Designing a nanobody against MecI

The target is the methicillin resistance regulatory protein MecI: MKLSKTEEQLMQHLWKLEKAFMKDILEQYDEPKPATTTIATLLKRMNDKGYISYATFGKSREYFPLIKKADYFSKHLNGLIKNFFNDSASQFASFFTKETNLTDAELQELKKVIDQQLKDNNK

The starting nanobody, numbered sequentially along its chain: QVQLVESGGGLVQTGGSLRLSCAASGRTFSIAAMGWFRQAPGKEREFVSSIVIATGITFYANSVKGRFTISRDNAKNTVYLQMNSLKAEDTAVYYCAARYSKKGANLDPSEYDYWGQGTQVTVSS

The two are predicted to dock like this:
Amino acid sequence: MKLSKTEEQLMQHLWKLEKAFMKDILEQYDEPKPATTTIATLLKRMNDKGYISYATFGKSREYFPLIKKADYFSKHLNGLIKNFFNDSASQFASFFTKETNLTDAELQELKKVIDQQLKDNNK
Amino acid sequence: QVQLVESGGGLVQTGGSLRLSCAASGRTFSIAAMGWFRQAPGKEREFVSSIVIATGITFYANSVKGRFTISRDNAKNTVYLQMNSLKAEDTAVYYCAARYSKKGANLDPSEYDYWGQGTQVTVSS
Repeated sequence: MKLSKTEEQLMQHLWKLEKAFMKDILEQYDEPKPATTTIATLLKRMNDKGYISYATFGKSREYFPLIKKADYFSKHLNGLIKNFFNDSASQFASFFTKETNLTDAELQELKKVIDQQLKDNNK
Repeated sequence: QVQLVESGGGLVQTGGSLRLSCAASGRTFSIAAMGWFRQAPGKEREFVSSIVIATGITFYANSVKGRFTISRDNAKNTVYLQMNSLKAEDTAVYYCAARYSKKGANLDPSEYDYWGQGTQVTVSS
């Protein structure tokens, strides 16, 4: 189940902090800071969705992510490729390169990334 | 279903070291966390250390911080507990545990779904 926009903002803070108490989380927000009860509600929803857990120290909870940032975003990208590009990375790549107006230099960088990945996979 | 097999326990002198291993088999791809708990005779099972499988985030009981290190080898579905500077108080049966559930507290033994049979660690002076 996907995180909401406000949940993703909080998740970004947790990925940065790795382990955080409520106080540490609130310090990541700019003024005006959200209410503590708002953050508690988001944490509960994210825990129910299986994206975070906590360790209990007395009456305090230290929250932490259960999934890497890269894995979260690659899962959603793979879903987009499956649903809208016939599960074809090449169809997605064709769409992406045509629609984002990449310079020749940027295209060469992408080619180098692909070539390096092929070299790594061939091991 | 997951099976957990501990190894590496034994008798060691105070100040010595041991390395425990816990190999997981079965439906290991859905394990969210693995950990170590210990139980001395006449005492309740207590948390020692845990690791979040996907992220590598670790937790330690205060009594073992700085002396024990938990690690994982995801390719082998194995978790290790390196125990250094062992004390008589570390004498216990050490249990490996695994959890599927992503909800709830990570340090609570009631939140763990699968348990090994345990391996004895005895620290003599």

All structures and binding outcomes here are computer predictions, not measurements.

Problem: The binder's Thr55, in CDR2, rests on target Leu66 and Ile67, and Lys102, in CDR3, on target Gly50 and Leu66. Is the predicted effect of T55V with K102A on affinity positive, negative or null?

Solution: Positive, so this variant becomes the working design. Val55 also reaches target Lys68, while Ala102 keeps Leu66 and forms a backbone hydrogen bond to target Ser53. Binder Lys103 leaves target Asp48, and framework Arg72 no longer sits near the like-charged Lys68. Greasier packing and less repulsion may both help.

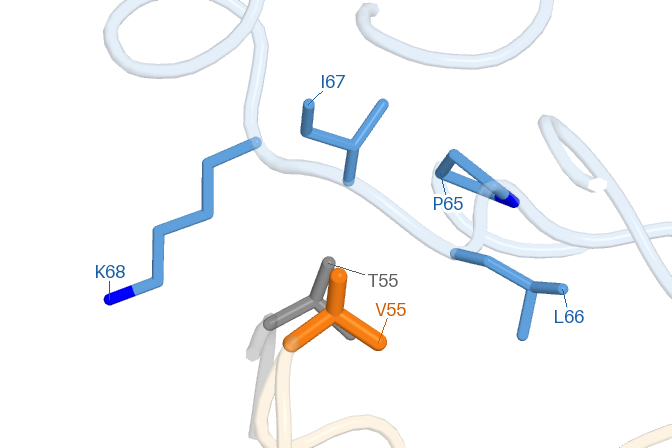
T55V beside target Pro65, Leu66, Ile67 and Lys68, with the old side chain gray, the new one orange and the target blue. Dashes in these pictures mark polar contacts in a single prediction; only those that persist from model to model count as bonds in the text.

Problem: In CDR3, Lys103 grazes target Asn47 and Ser53, and Leu107 lies against target Phe57. What is the predicted binding verdict on K103Y with L107Y?

Solution: Strongly unfavorable, and the working design stays. The variant has no reliable docked position, so contacts cannot explain the loss. Either ring may be too bulky.

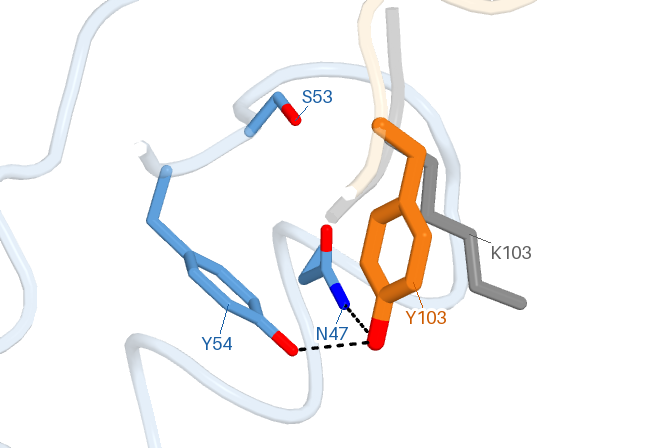
K103Y with target Asn47, Ser53 and Tyr54.

Problem: Binder Ala54, in CDR2, brushes target Leu66 and Lys68, and Lys103 only skims the target. Could A54T with K103R cost the binder some grip?

Solution: No, the predicted grip stays about the same, and neither mutation is kept. Thr54 hydrogen-bonds to the backbone of target Leu66, and Arg103 to that of Asn47 and Asp48. These bonds may merely replace bonds to water.

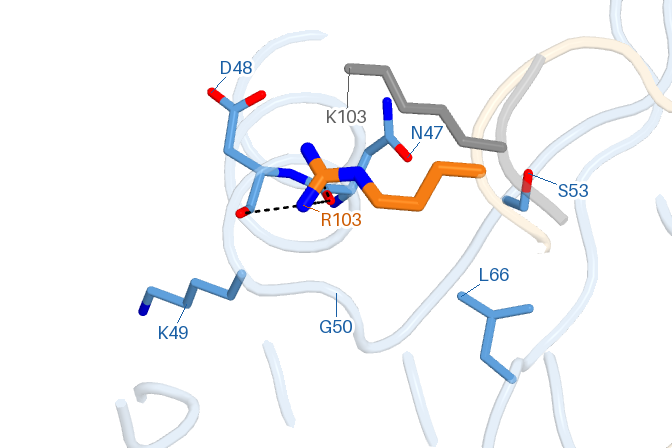
K103R with target Asn47, Asp48, Lys49, Gly50, Ser53 and Leu66.

Problem: Binder Ile57, in CDR2, nestles against target Lys19, Phe64 and Pro65, while Ala102 meets Ser53 and Leu66. Is I57S with A102S expected to increase affinity?

Solution: No, a large decrease is expected, and the variant is dropped. Its placement is uncertain, but small, polar serines probably cover these greasy target side chains poorly.

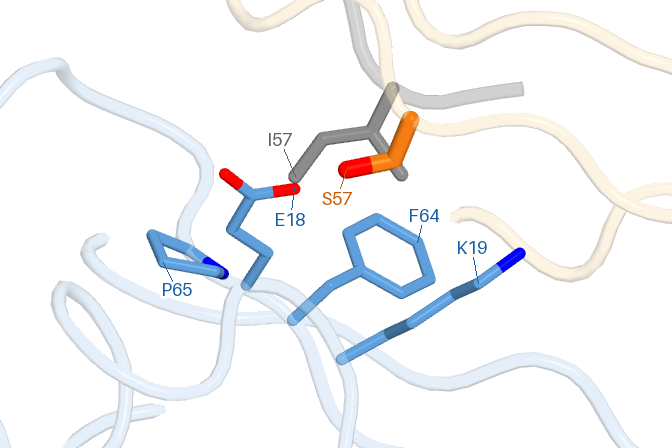
I57S with target Glu18, Lys19, Phe64 and Pro65.

Problem: Binder Val55 lies along target Leu66, Ile67 and Lys68, and Leu107 touches target Phe57. How would V55L with L107I change engagement?

Solution: It is predicted to weaken it greatly, so both are discarded. No dependable complex emerges. Both mutations stay hydrophobic but move a branch point, suggesting that shape matters at one or both sites.

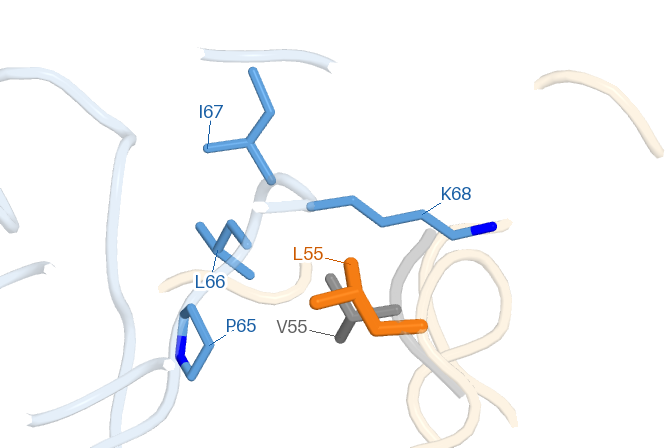
V55L with target Pro65, Leu66, Ile67 and Lys68.

Problem: Binder Ile57 covers target Lys19, Phe64 and Pro65, and Leu107 meets target Phe57. Could I57P with L107P weaken the interaction?

Solution: Yes, the prediction is far weaker, with no trustworthy binding arrangement, and the working design stands. Proline restricts the backbone and removes an amide hydrogen, which could distort either loop.

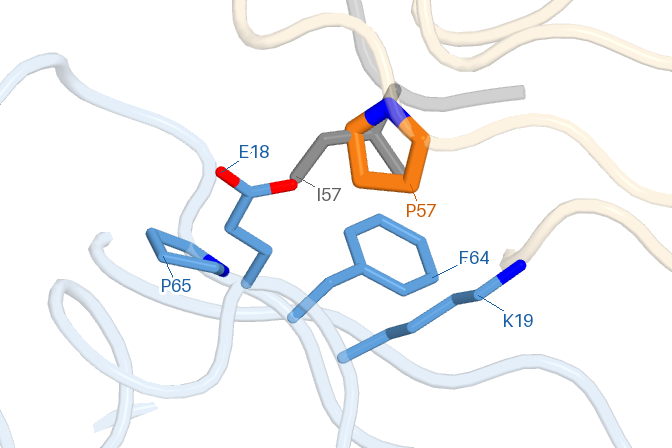
I57P with target Glu18, Lys19, Phe64 and Pro65.

Problem: Binder Val55 contacts target Leu66 through Lys68, while Asn106, in CDR3, just reaches target Ala55. Is the predicted effect of V55Q with N106M positive, negative or null?

Solution: Negative, and the variant is set aside. Its contacts cannot be read with confidence. A long, polar glutamine may suit the Leu66 and Ile67 surface poorly, though methionine could also be responsible.

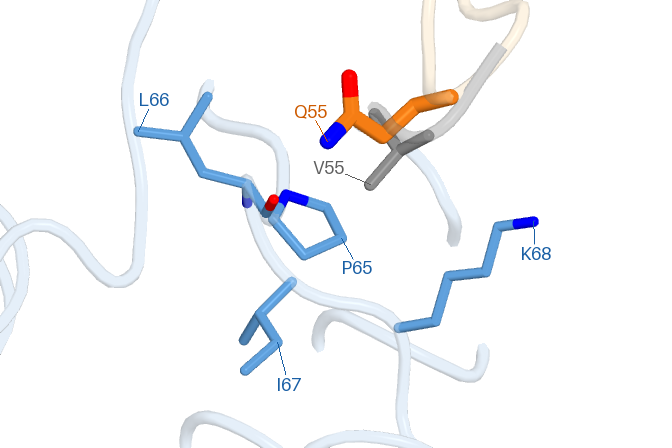
V55Q with target Pro65, Leu66, Ile67 and Lys68.

Problem: Binder Phe59, in CDR2, sits among target Lys19, Ala55, Phe57 and Phe64, and Val55 against Leu66 through Lys68. What is the predicted verdict on V55I with F59V?

Solution: Strongly unfavorable, so neither is kept. The binder finds no convincing placement. Valine probably leaves much of the aromatic patch uncovered, and isoleucine may crowd its own site.

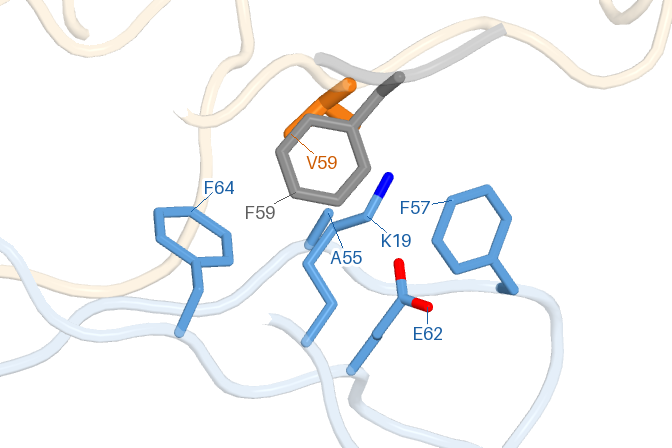
F59V with target Lys19, Ala55, Phe57, Glu62 and Phe64.

Problem: Binder Ala102 bonds to target Ser53 and touches Leu66, while Ile57 rests on Lys19, Phe64 and Pro65. Could I57P with A102L cost some grip?

Solution: Yes, the predicted grip loosens sharply, and the variant is dropped without a reliable complex to inspect. Leucine may be too large at 102, but this proline also appeared in an earlier steep loss and could suffice alone.

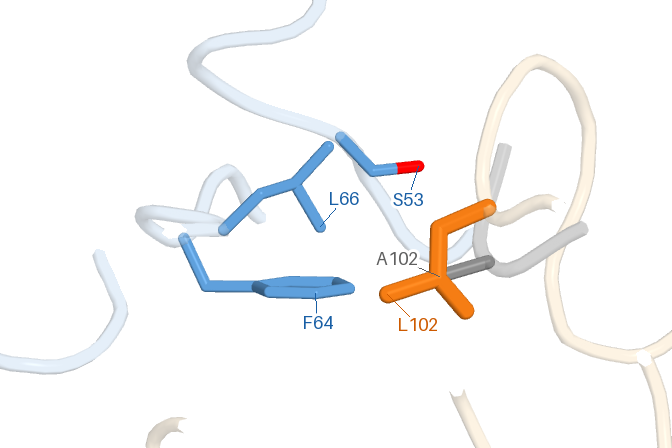
A102L with target Ser53, Phe64 and Leu66.

Problem: Binder Val52, in CDR2, contacts target Phe64, and Ala105, in CDR3, lightly touches target Tyr54 and Thr56. Is V52I with A105W expected to increase affinity?

Solution: Yes, an increase is expected, and both join the working design. Ile52 stays on Phe64. Trp105 also lies against that ring, and its backbone hydrogen-bonds to the backbone of target Tyr54 and Thr56. Fuller burial of Phe64 and pairing with the target strand plausibly contribute, though neither mutation is tested alone.

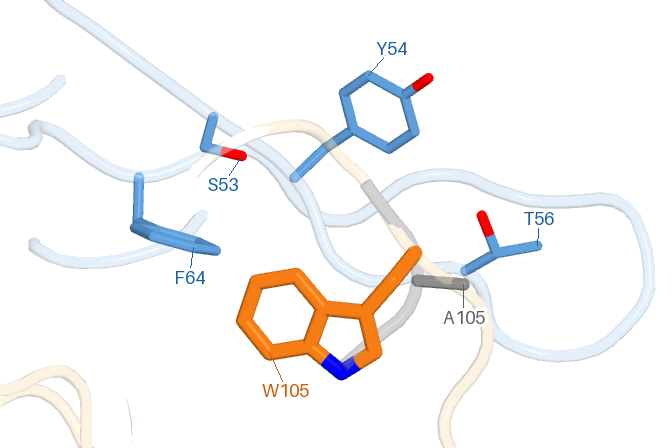
A105W with target Ser53, Tyr54, Thr56 and Phe64.

Problem: Binder Ile57 touches target Lys19, Phe64 and Pro65, while Trp105 covers Phe64 and pairs with Tyr54 and Thr56. How would I57T with W105I change engagement?

Solution: It is predicted to weaken it, so the working design stays. Thr57 loses target Pro65, and Ile105 keeps the backbone bonds but loses Phe64. Reduced hydrophobic packing is the likely cause.

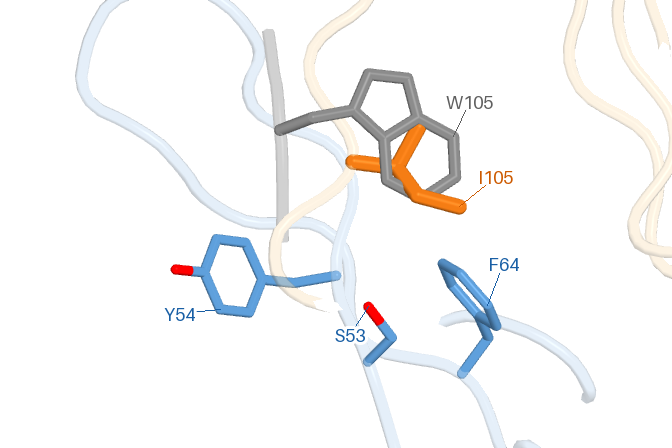
W105I with target Ser53, Tyr54 and Phe64.

Problem: Binder Ala54 skims target Leu66 and Lys68, and Phe59 lies among target Lys19, Ala55, Phe57 and Phe64. Could A54N with F59W weaken the interaction?

Solution: Unlikely; it is predicted to strengthen it, and this becomes the working design. Asn54 hydrogen-bonds to the backbone of target Leu66. Trp59 retains the packing and adds a hydrogen bond to target Glu62, presumably through its ring NH. Thr54 bonded to Leu66 earlier without a net gain, which hints that tryptophan matters more but does not establish it.

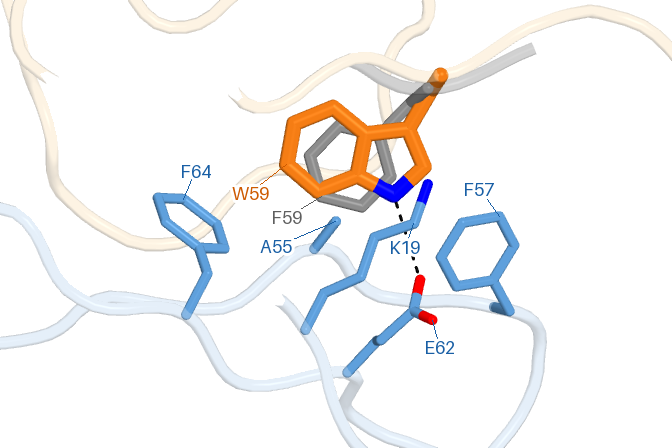
F59W with target Lys19, Ala55, Phe57, Glu62 and Phe64.

Problem: In CDR2, Ile52 leans on target Phe64, and the backbone of Thr58 hydrogen-bonds to target Lys19. Is the predicted effect of I52Y with T58Y positive, negative or null?

Solution: Strongly negative, and neither is kept. No secure placement is found. A tyrosine at 52 may overcrowd the already well-covered Phe64, though the ring at 58 could also interfere.

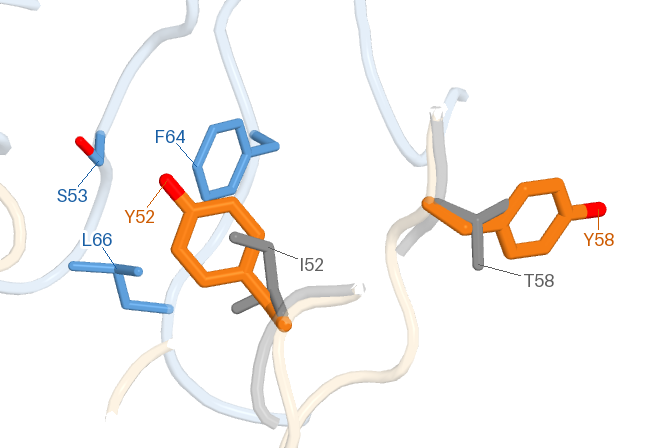
I52Y and T58Y laid onto the working design's pose, with target Ser53, Phe64 and Leu66.

Problem: Binder Asn106 grazes target Thr56, and Leu107 sits against target Phe57. What is the predicted verdict on N106Q with L107W?

Solution: Strongly unfavorable, with no credible docking, so the working design stands. Every replacement of Leu107 has accompanied a large loss, suggesting a need for leucine's shape, although each came with another mutation.

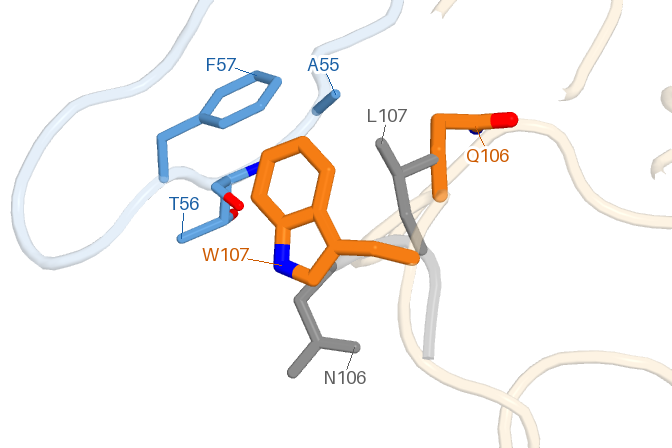
L107W and N106Q laid onto the working design's pose, with target Ala55, Thr56 and Phe57.

Problem: Binder Trp105 pairs with target Tyr54 and Thr56 and rests on Phe64, while Ile57 meets Lys19, Phe64 and Pro65. Could I57T with W105L cost some grip?

Solution: Yes, the predicted grip loosens, and the variant is dropped. Thr57 again loses target Pro65. Leu105 loses Phe64 and the bond to Thr56, and binder Ala102 slips off target Leu66. Thinner packing is again a plausible reason, but both variants that replace Trp105 carry I57T, so the effects cannot be separated.

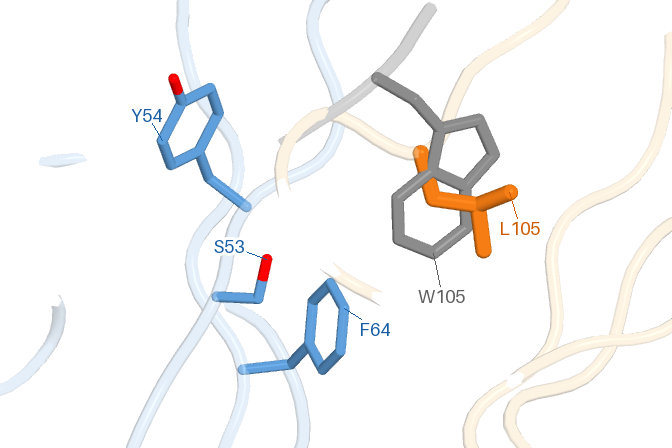
W105L with target Ser53, Tyr54 and Phe64.

The best design carries V52I, A54N, T55V, F59W, K102A and A105W. It is predicted to bind far better than the start, with moderate confidence in its interface.

Its sequence is: QVQLVESGGGLVQTGGSLRLSCAASGRTFSIAAMGWFRQAPGKEREFVSSIIINVGITWYANSVKGRFTISRDNAKNTVYLQMNSLKAEDTAVYYCAARYSAKGWNLDPSEYDYWGQGTQVTVSS

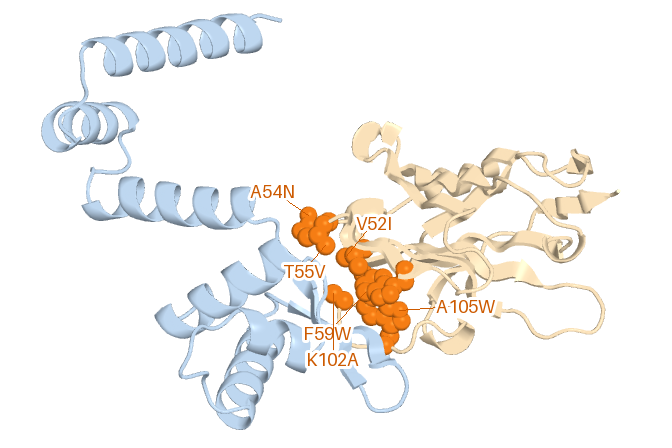
The final complex, with the target pale blue, the binder pale orange and side chains that differ from the start as orange spheres.

Against MecI, the predictions favor a close-fitting hydrophobic cover around target Phe64, supplied by binder Ile52, Ile57, Trp59 and Trp105. The large rings belong at 59, which also reaches target Glu62, and at 105. Compact side chains suit the area around target Leu66, with valine at 55 and alanine at 102, while leucine at 107 suits target Phe57.

Hydrogen bonds appear to hold this cover in register. The binder backbone at 102, 104 and 105 engages target Ser53, Tyr54 and Thr56, the backbone at 58 meets target Lys19, and Asn54 reaches the backbone of target Leu66.

The predictions disfavor small polar residues at 57, smaller side chains at 59 or 105, larger ones at 55, tyrosine at 52 or 58, proline in the contact loops and replacing Leu107. Because mutations come in pairs throughout, each preference is an inference about its position.